The target is a DUF5615 domain-containing protein from Imperialibacter.

Target sequence: MLLADENLSLSIILELRQADFSVFSIFDESRGVSDEEVIRLATQKSASIVTEDKDFGELVFAHQIKDCSVILLRYNSEEEKEQVTKRLLHFLFGNYPFRQTIFATISSKKTRITII

Starting minibinder sequence: QNIIKQKLQKLQQLLQELKQMINNHSSKEEIKEKLIEIKELIKELAKELGDLGGQVVDYYDDDDDDFDAEWELEDAEWELIYYEKEYKERNQ

The two are predicted to dock like this:
């Protein structure tokens, strides 16, 4: 199961669902919750978080949150968003479900994976 | 060891310099040279502290034109935090 953070673009959620990933949407189901609550909910559901919010990086690295995997998407334009979505799908098909808890960043040109 | 601590202190200094270079609109070439220096130091720390702190598995940014200096700074700052904590845990 994937968990979409409140601000994740709807087009990305739809692409994930079209690719047969189960996506729990914070915007639809649990609007207004804090990032710490999103992590708690993802842990309860055994879900990996997909987000555009870099604050999850601080939670992982500065606050040592290791309870669920996080994928941070990085883009600055609609063109980059299309490329990032394709890279996200390719990454998930090759690696999901994850064998270890990870923090990954995906931009149009780069994928970075940290095992946490 | 004090060598690892010295490398962590140097990394912190280099990241502060990079932040200033970005804010001062330094050239892309100057920023790239600073990033190479930072990445080499992170590679040294990974060898000494267990090497799992920032593996780049896949990339398409093999040219200068497509890197984002602010995203590279973010990644490196998170790596510094990670290696500082690894150092403290292993030396207690």
């Amino acid at each position: 199961m994937l968990l979409a953070d409140e601000n994740l673009s709807l087009s990305i959620i739809l692409e994930l669902r079209q690719a047969d990933f189960s996506v729990f949407s914070i915007f639809d189901e649990s609007r207004g919750v804090s990032d710490e609550e999103v992590i708690r909910l993802a842990t309860q559901k055994s879900a990996s978080i997909v987000t555009e919010d870099k604050d999850f990086g601080e939670l992982v690295f500065a606050h040592q949150i290791k309870d669920c995997s996080v994928i941070l998407l990085r883009y600055n334009s609609e063109e980059e968003k299309e490329q990032v979505t394709k890279r996200l799908l390719h990454f998930l098909f090759g690696n999901y479900p994850f064998r270890q808890t990870i923090f990954a960043t995906i931009s149009s040109k780069k994928t970075r994976i940290t095992i946490i | 060891q004090n060598i690892i601590k010295q490398k962590l202190q140097k990394l912190q200094q280099l990241l502060q310099e990079l932040k200033q270079m970005i804010n001062n609109h330094s050239s892309k070439e100057e920023i790239k040279e600073k990033l190479i220096e930072i990445k080499e130091l992170i590679k040294e720390l990974a060898k000494e502290l267990g090497d799992l702190g920032g593996q780049v598995v896949d990339y398409y940014d093999d040219d200068d034109d497509d890197f984002d200096a602010e995203w590279e700074l973010e990644d490196a700052e998170w790596e510094l935090i990670y290696y500082e904590k690894e150092y403290k845990e292993r030396n207690q």

All structures and binding effects described here are computed predictions, not measurements.

The first candidate changes binder glutamate 74 to leucine. Glu74, in helix 3, forms salt bridges with target Lys54 and Arg74. Following this mutation, predicted binding is reduced, and the starting design remains the reference, the design on which new mutations are made and judged. Leu74 rests against target Lys54 but cannot pair with either charge. A salt bridge appears between binder Asp68 and target Arg74, while binder Trp71 loses much of its packing. This basic patch seems to prefer an acid.

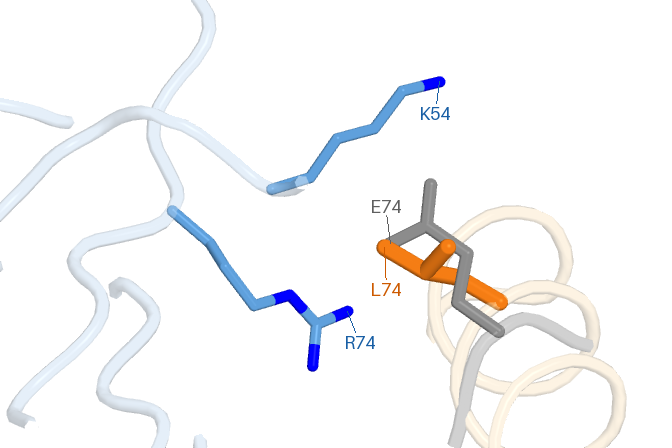
Glutamate 74 to leucine beside target Lys54 and Arg74, with the old side chain gray, the new one orange and target residues blue. Throughout, dashed lines are the polar contacts of just the one model drawn; only those that persist from model to model count as bonds in the text.

The next candidate combines glycine 54 to leucine, tryptophan 71 to glutamine and glutamate 79 to threonine. Loop residue Gly54 only grazes target Ile113 and Thr114. In helix 3, Trp71 lies against target Arg74, Tyr75, Asn76 and Ser107, and Glu79 pairs with target Arg112. With these mutations, modelled binding appears enhanced, and this becomes the reference. Leu54 packs against target Phe61 and Thr114, Gln71 keeps contact with target Arg74 and hydrogen-bonds to Ser107, and Thr79 gives up the salt bridge. Added nonpolar contact at position 54 is a plausible contributor, though it is not tested alone.

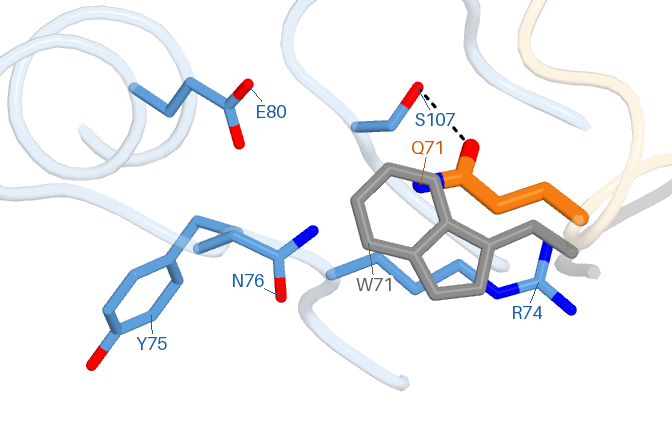
Tryptophan 71 to glutamine, with target Arg74, Tyr75, Asn76, Glu80 and Ser107.

Threonine 79 to glutamate restores the original residue where threonine scarcely reaches target Arg112. Relative to the reference, it strengthens the predicted association and is carried forward. Glu79 regains its salt bridge with that arginine, probably because it has both the length and the charge required. The preceding gain thus seems to have come despite the threonine.

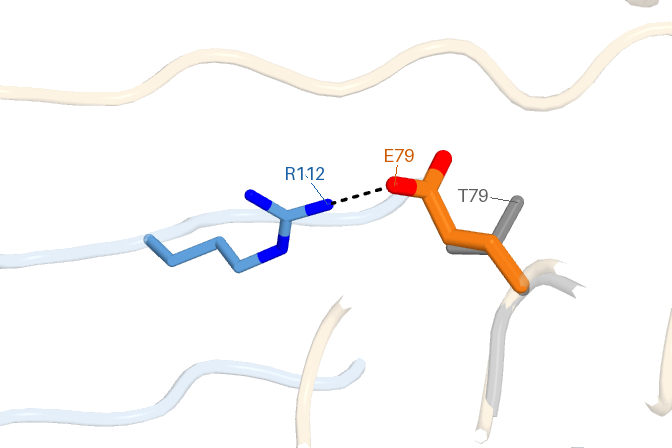
Threonine 79 to glutamate, with target Arg112.

Lysine 85 to glutamine alters a helix 3 residue that hydrogen-bonds to the backbone of target Ala62 and leans on Gln64. The glutamine form is predicted to perform on a par with the reference and is not kept. Gln85 makes only glancing contact with these residues, suggesting that the lysine's interactions add little.

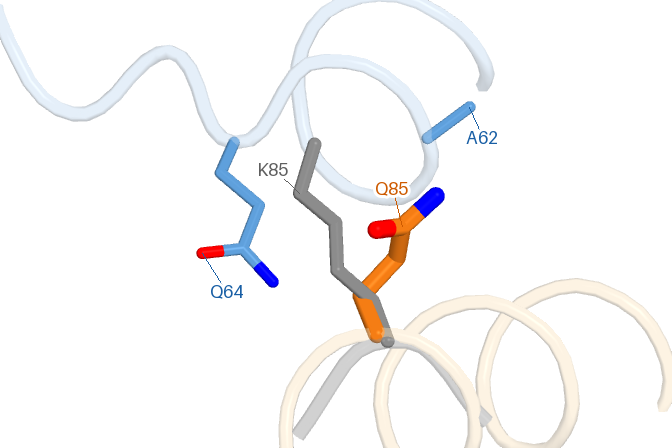
Lysine 85 to glutamine, with target Ala62 and Gln64.

Aspartate 58 to glutamate, glutamine 71 to tyrosine, tryptophan 78 to tyrosine and lysine 85 to glutamate come together. Asp58, on the binder's strand, pairs with target Lys110 and Arg112. Gln71 touches target Arg74 and Ser107, and Lys85 target Ala62 and Gln64. Trp78, in helix 3, sits among target Lys54, Gly57, Phe61, Leu72 and Phe103. The set is predicted to make a better binder, which becomes the reference.

Binder Glu58 keeps the salt bridges, Tyr71 adds a hydrogen bond to target Asn76, and Glu85 still touches target Gln64. Tyr78 occupies the same largely nonpolar pocket while hydrogen-bonding to the backbone of target Lys54. Elsewhere, the backbone of binder Phe67 bonds to target Lys109, and binder Asp75 gains a salt bridge to target Arg112. The tyrosines may help by combining ring packing with a polar tip, but no single mutation can be credited.

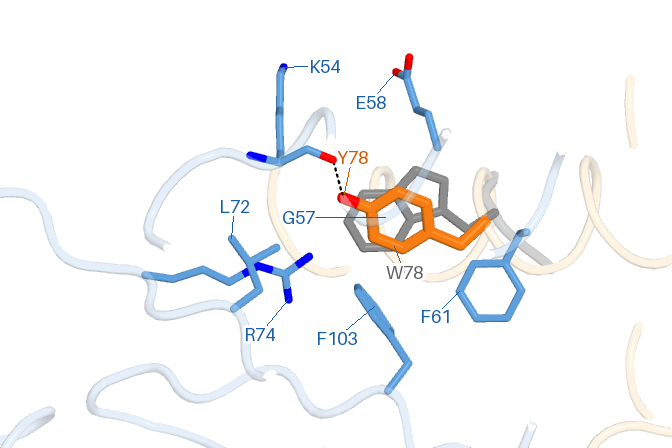
Tryptophan 78 to tyrosine, with target Lys54, Gly57, Glu58, Phe61, Leu72, Arg74 and Phe103.

Next are valine 57 to glutamine, tyrosine 78 to leucine, isoleucine 81 to leucine and glutamate 86 to aspartate. Strand residue Val57 pairs backbone to backbone with target Ile113. Along helix 3, Tyr78 fills the pocket, Ile81 touches target Glu58, Phe61 and Ala62, and Glu86 hydrogen-bonds to target Gln64. Following these mutations, computed binding is reduced. The backbone pairing survives, but Leu78 loses target Leu72 and the bond to Lys54, Leu81 loses target Phe61, and Asp86 loses its hydrogen bond. A looser fit along helix 3 is the likely cost.

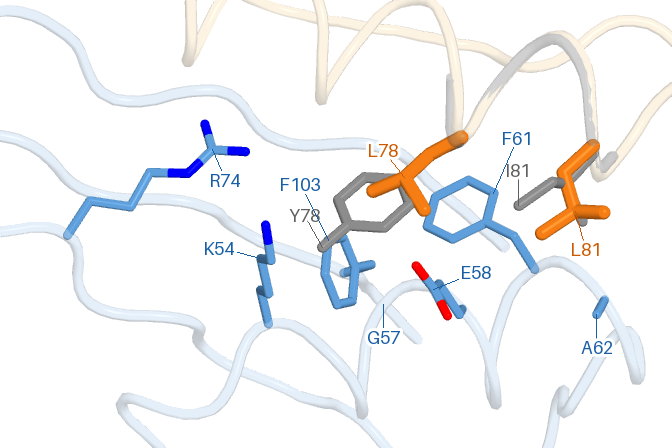
Tyrosine 78 to leucine and isoleucine 81 to leucine, with target residues including Gly57, Phe61, Ala62 and Phe103.

Another candidate carries glutamate 58 to alanine, aspartate 66 to glutamate and tyrosine 78 to aspartate. Binder Glu58 pairs with target Lys110 and Arg112, loop residue Asp66 pairs with target Lys109, and Tyr78 holds the pocket. In their presence, predicted binding appears greatly diminished. The binder cannot be placed reliably, so its new contacts are unknown. Removing an acid from a basic patch and putting a charge into a nonpolar pocket could both contribute.

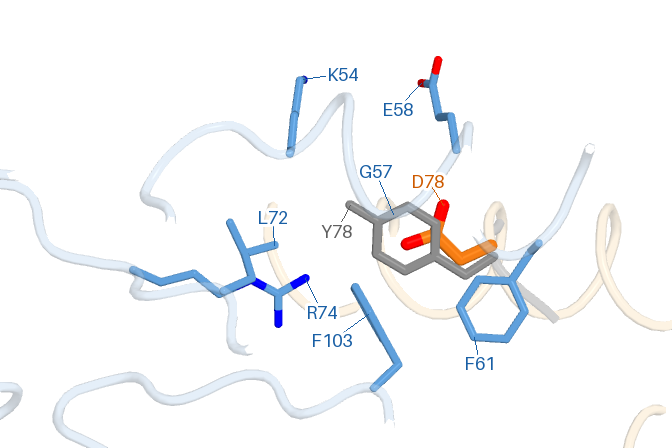
Tyrosine 78 to aspartate laid onto the reference pose, with target residues including Phe61, Leu72 and Phe103.

Aspartate 61 to serine changes a loop residue that has a salt bridge to target Arg87 and a backbone hydrogen bond with target Lys109. It does not appreciably alter the predicted association, and the reference stands. Ser61 keeps the backbone bond and packs against the lysine, so the salt bridge appears dispensable.

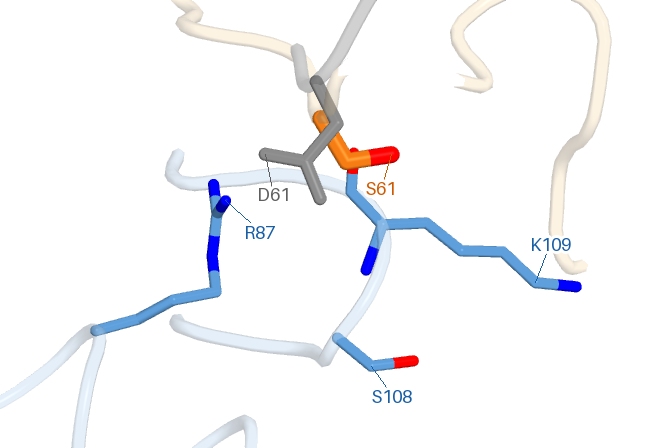
Aspartate 61 to serine, with target Arg87, Ser108 and Lys109.

Aspartate 61 to threonine revisits the same contacts with target Arg87 and Lys109. In the model, the threonine form performs about as well as the reference, and Asp61 stays. Thr61 retains the backbone pairing and adds packing and another hydrogen bond to the lysine's backbone. Either these offset the lost salt bridge, or the main chain does most of the work here.

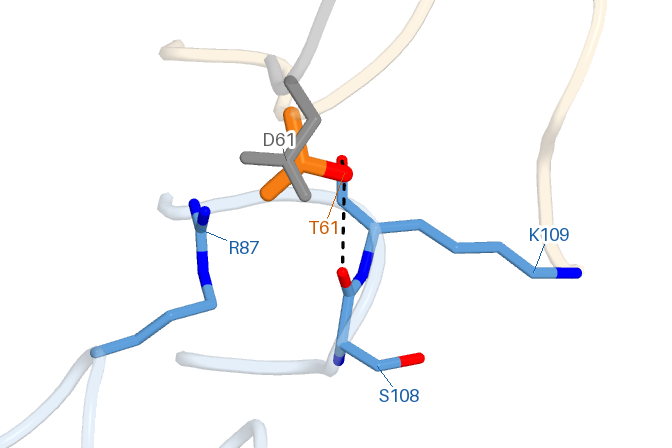
Aspartate 61 to threonine, with target Arg87, Ser108 and Lys109.

The next set is valine 56 to asparagine, glutamate 74 to isoleucine, aspartate 75 to glycine and glutamate 86 to leucine. Strand residue Val56 lies against target Arg112 and Thr114. In helix 3, Glu74 pairs with target Lys54 and Arg74, Asp75 pairs with target Arg74, Lys110 and Arg112, and Glu86 bonds to target Gln64. The result is predicted to be a far poorer binder than the reference. Asn56 hydrogen-bonds to target Thr114 and Ile74 still touches its neighbours, but Gly75 and Leu86 make little or no contact. Losing the salt bridges of binder positions 74 and 75 probably matters, and glycine may also destabilize the helix.

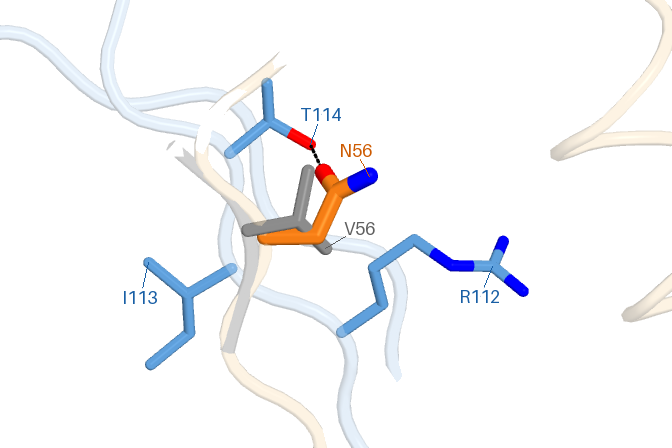
Valine 56 to asparagine, with target Arg112, Ile113 and Thr114.

Glutamine 55 to isoleucine and valine 57 to tryptophan are joined by tyrosine 71 to leucine and aspartate 75 to lysine. Gln55 and Val57 pair with the target's strand at Ile115 and Ile113, Tyr71 contacts target Arg74, Asn76 and Ser107, and Asp75 faces the basic cluster. Following these mutations, predicted binding is sharply reduced. No dependable bound arrangement emerges. Repulsion between Lys75 and the target's positive charges is a reasonable suspect, though the other mutations may share the blame.

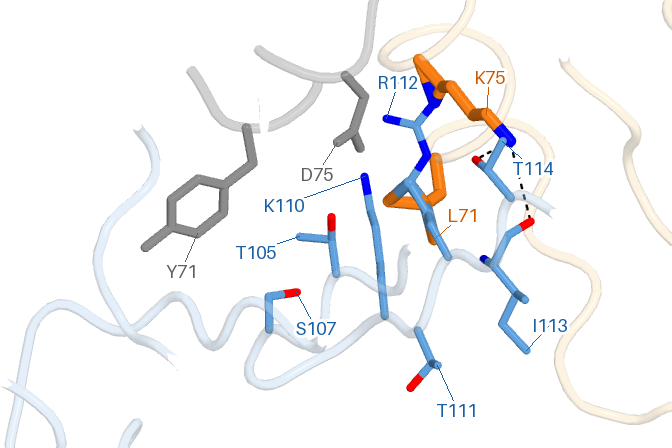
Aspartate 75 to lysine and tyrosine 71 to leucine, with target residues including Thr105, Ser107, Lys110 and Arg112.

Valine 57 to leucine, glutamate 58 to tryptophan, aspartate 66 to tyrosine and aspartate 75 to glutamate follow. Val57 bonds to the backbone of target Ile113, while the acids between them engage target Arg74, Lys109, Lys110 and Arg112. With these mutations, modelled binding appears much diminished. Leu57 keeps the backbone bond, and Trp58 and Tyr66 offer packing without charge pairing. Glu75 holds target Arg112 and bonds to Thr105, but loses target Arg74 and Lys110. The thinner charge network probably explains the drop, and side-chain length may matter at position 75.

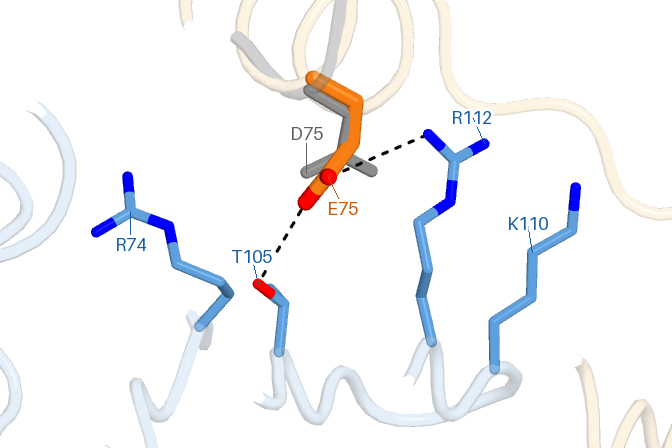
Aspartate 75 to glutamate, with target Arg74, Thr105, Lys110 and Arg112.

The next candidate has aspartate 66 to glutamate, tyrosine 71 to glutamine, tyrosine 78 to leucine and isoleucine 81 to tyrosine. Asp66 pairs with target Lys109, Tyr71 bonds to target Asn76, and Tyr78 and Ile81 both touch target Phe61. Relative to the reference, the set weakens the computed association. Glu66 keeps the salt bridge, Gln71 bonds to target Ser107 instead, and Tyr81 preserves the isoleucine's contacts. Leu78 again misses target Leu72 and the Lys54 backbone, consistent with an underfilled pocket.

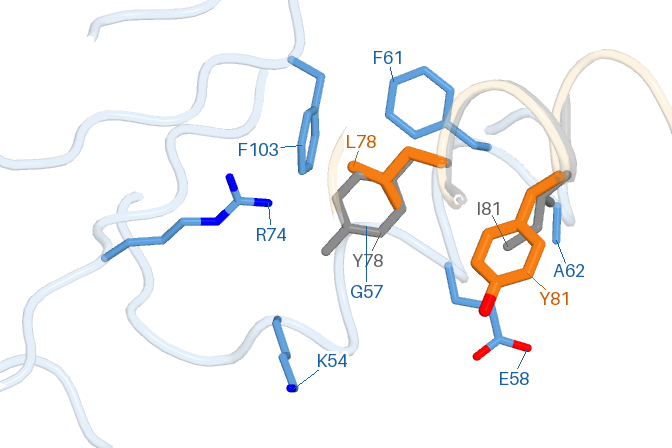
Tyrosine 78 to leucine and isoleucine 81 to tyrosine, with target residues including Gly57, Phe61, Ala62 and Phe103.

Valine 57 to isoleucine accompanies aspartate 66 to tyrosine, tyrosine 71 to aspartate and isoleucine 81 to threonine. On the target, Val57 meets Ile113, Asp66 meets Lys109, Tyr71 covers Arg74, Asn76 and Ser107, and Ile81 covers Glu58, Phe61 and Ala62. This form is expected to perform worse than the reference. Asp71 gains a salt bridge to target Arg74 and Tyr66 a hydrogen bond to target Ser107. However, the salt bridge at position 66 disappears, Thr81 loses target Glu58, and binder Asp75 no longer pairs with target Lys110. The gains apparently cannot cover these losses.

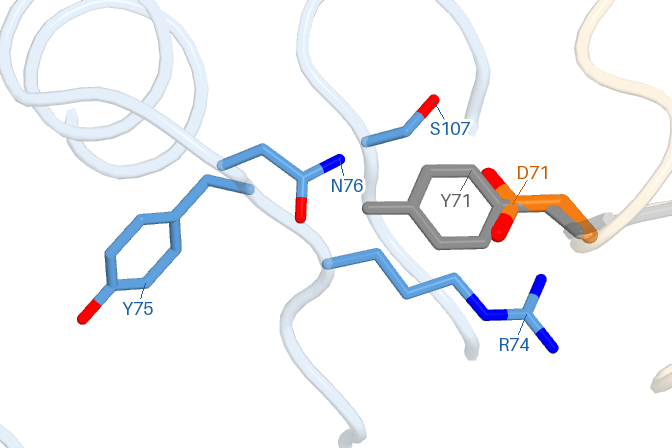
Tyrosine 71 to aspartate, with target Arg74, Tyr75, Asn76 and Ser107.

Glutamine 55 to isoleucine and tyrosine 59 to isoleucine are combined with tyrosine 71 to glutamine and tyrosine 78 to tryptophan. Besides their backbone bonds, Gln55 packs against target Ile115, and Tyr59 against target Thr111 and Ile113. Tyr71 and Tyr78 hydrogen-bond to target Asn76 and Lys54, respectively. The mutations are predicted to leave a poorer binder. Strand pairing persists and Trp78 fills the pocket, but Ile59 loses the side-chain packing, and the hydrogen bonds from positions 71 and 78 are gone. Any of these losses could contribute.

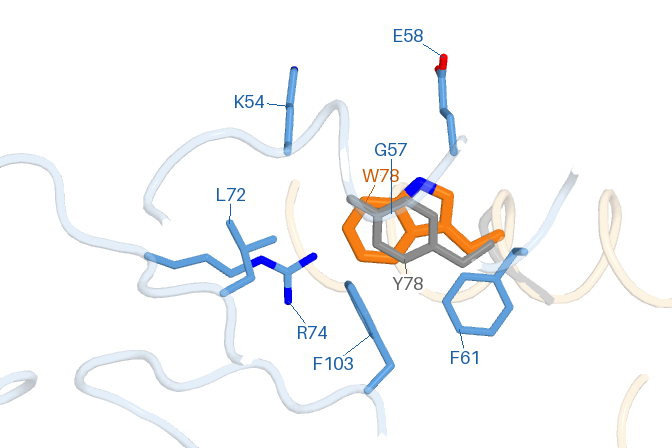
Tyrosine 78 to tryptophan, with target residues including Lys54, Phe61, Leu72 and Phe103.

Next come valine 56 to isoleucine, glutamate 58 to asparagine, tyrosine 71 to histidine and glutamate 72 to arginine. Val56 touches target Arg112 and Thr114, and Tyr71 target Arg74, Asn76 and Ser107. Binder Glu58 and helix 3 residue Glu72 both pair with target Lys110. Following these mutations, computed binding falls steeply. Ile56 and His71 keep only their arginine contacts, Asn58 hardly engages the target, and Arg72 puts a positive charge beside target Lys110. Replacing attraction with repulsion around that lysine is a likely cause.

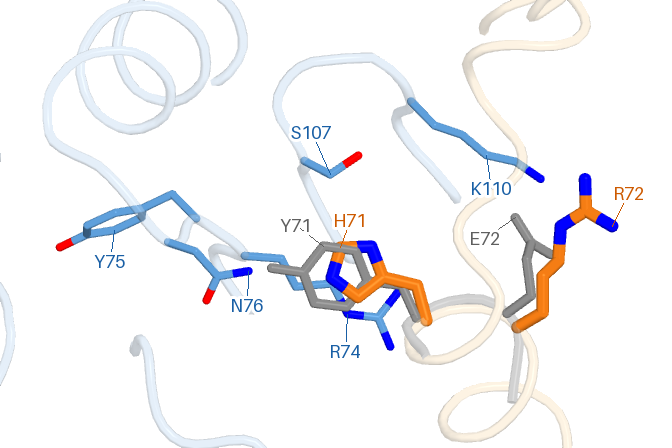
Tyrosine 71 to histidine and glutamate 72 to arginine, with target Arg74, Tyr75, Asn76, Ser107 and Lys110.

Aspartate 68 to asparagine neutralizes a loop residue that just brushes target Lys109. In its presence, predicted binding appears unaffected, and the reference is retained. Asn68 only skims target Asn76, and the backbone bond from binder Phe67 to target Lys109 is lost. Neither that bond nor this peripheral charge seems important.

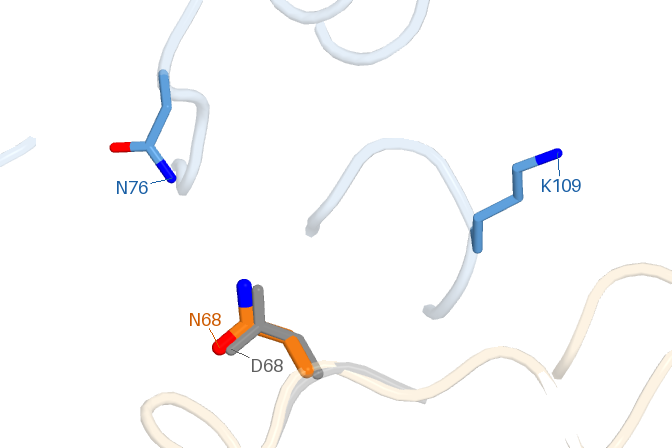
Aspartate 68 to asparagine, with target Asn76 and Lys109.

Lysine 19 to glutamine is tried with valine 57 to isoleucine, tyrosine 78 to tryptophan and glutamate 79 to proline. Lys19, in helix 1, has no lasting target contact, Val57 pairs with target Ile113, Tyr78 sits in the pocket, and Glu79 pairs with target Arg112. Relative to the reference, the set weakens the modelled association. Gln19 and Ile57 behave like their predecessors. Trp78 packs broadly without the tyrosine's hydrogen bond, and target Arg112 loses its salt bridges to binder positions 75 and 79. Proline may compound these losses by distorting helix 3.

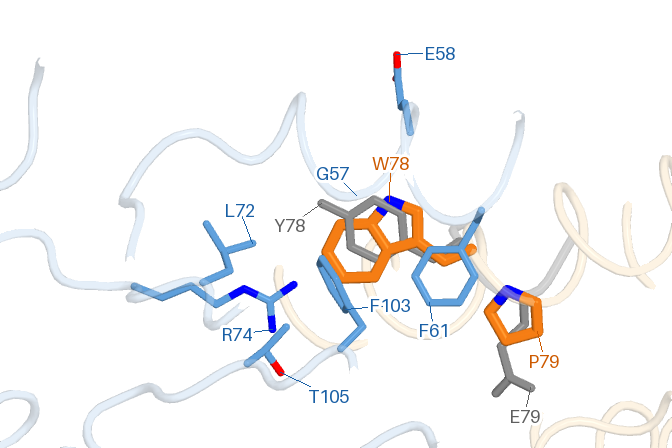
Tyrosine 78 to tryptophan and glutamate 79 to proline, with target residues including Phe61, Leu72, Arg74, Phe103 and Thr105.

Another candidate brings glutamine 55 to asparagine, valine 57 to threonine, tyrosine 82 to leucine and glutamate 85 to arginine. Gln55 and Val57 pair with target Ile115 and Ile113, while in helix 3 Tyr82 touches target Phe61 and Glu85 target Gln64. This form is predicted to perform worse than the reference. The backbone pairing holds and Arg85 bonds to the backbone of target Phe61, but Asn55, Leu82 and the unchanged Leu54 all lose packing, and binder Asp75 loses its salt bridge to target Arg112. Poorer cover of the target's Phe61 ring may be part of the reason.

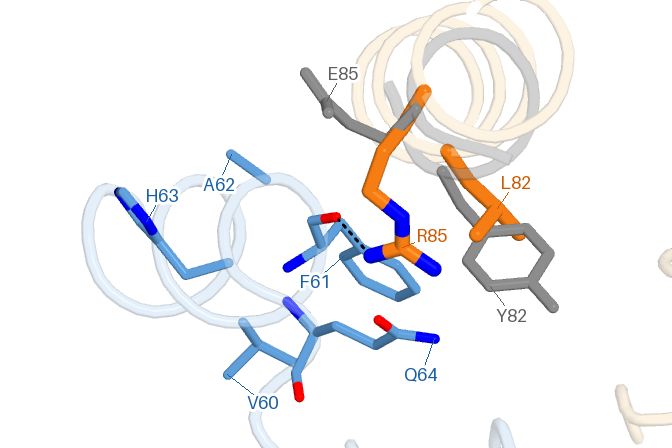
Glutamate 85 to arginine and tyrosine 82 to leucine, with target Val60, Phe61, Ala62, His63 and Gln64.

The best design overall is the fifth candidate, which has a confidently modelled interface and is predicted to bind far better than the start. It carries glycine 54 to leucine, aspartate 58 to glutamate, tryptophan 71 to tyrosine, tryptophan 78 to tyrosine and lysine 85 to glutamate.

Final sequence: QNIIKQKLQKLQQLLQELKQMINNHSSKEEIKEKLIEIKELIKELAKELGDLGLQVVEYYDDDDDDFDAEYELEDAEYELIYYEEEYKERNQ

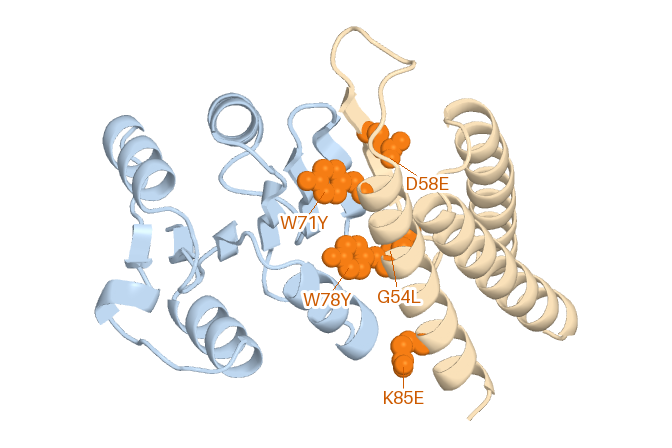
The final complex, with the target pale blue, the binder pale orange and side chains that differ from the start as orange spheres.

The predictions favor a binder that pairs its backbone, at positions 55, 57, 59 and 61, with the target segment from Lys109 to Ile115, and meets the nearby positive charges with acids. Binder Glu58, Glu72, Glu74, Asp75 and Glu79 serve target Lys54, Arg74, Lys110 and Arg112, with binder Asp66 at target Lys109. Single mutations support the glutamates at 74 and 79, while the other preferences are inferred from combined changes.

For packing, the predictions favor tyrosine at binder position 78, where a ring fills the pocket at target Phe61, Leu72 and Phe103 and a hydroxyl can reach the backbone. They also favor tyrosine at 71 and 59, and nonpolar or aromatic cover of target Phe61 from binder Leu54, Ile81 and Tyr82. Binder positions 61, 68 and 85 tolerate the neutral polar replacements tried. The models argue against positive charge at 72 or 75, stripping the central acids, leucine or aspartate at 78, and glycine or proline within helix 3.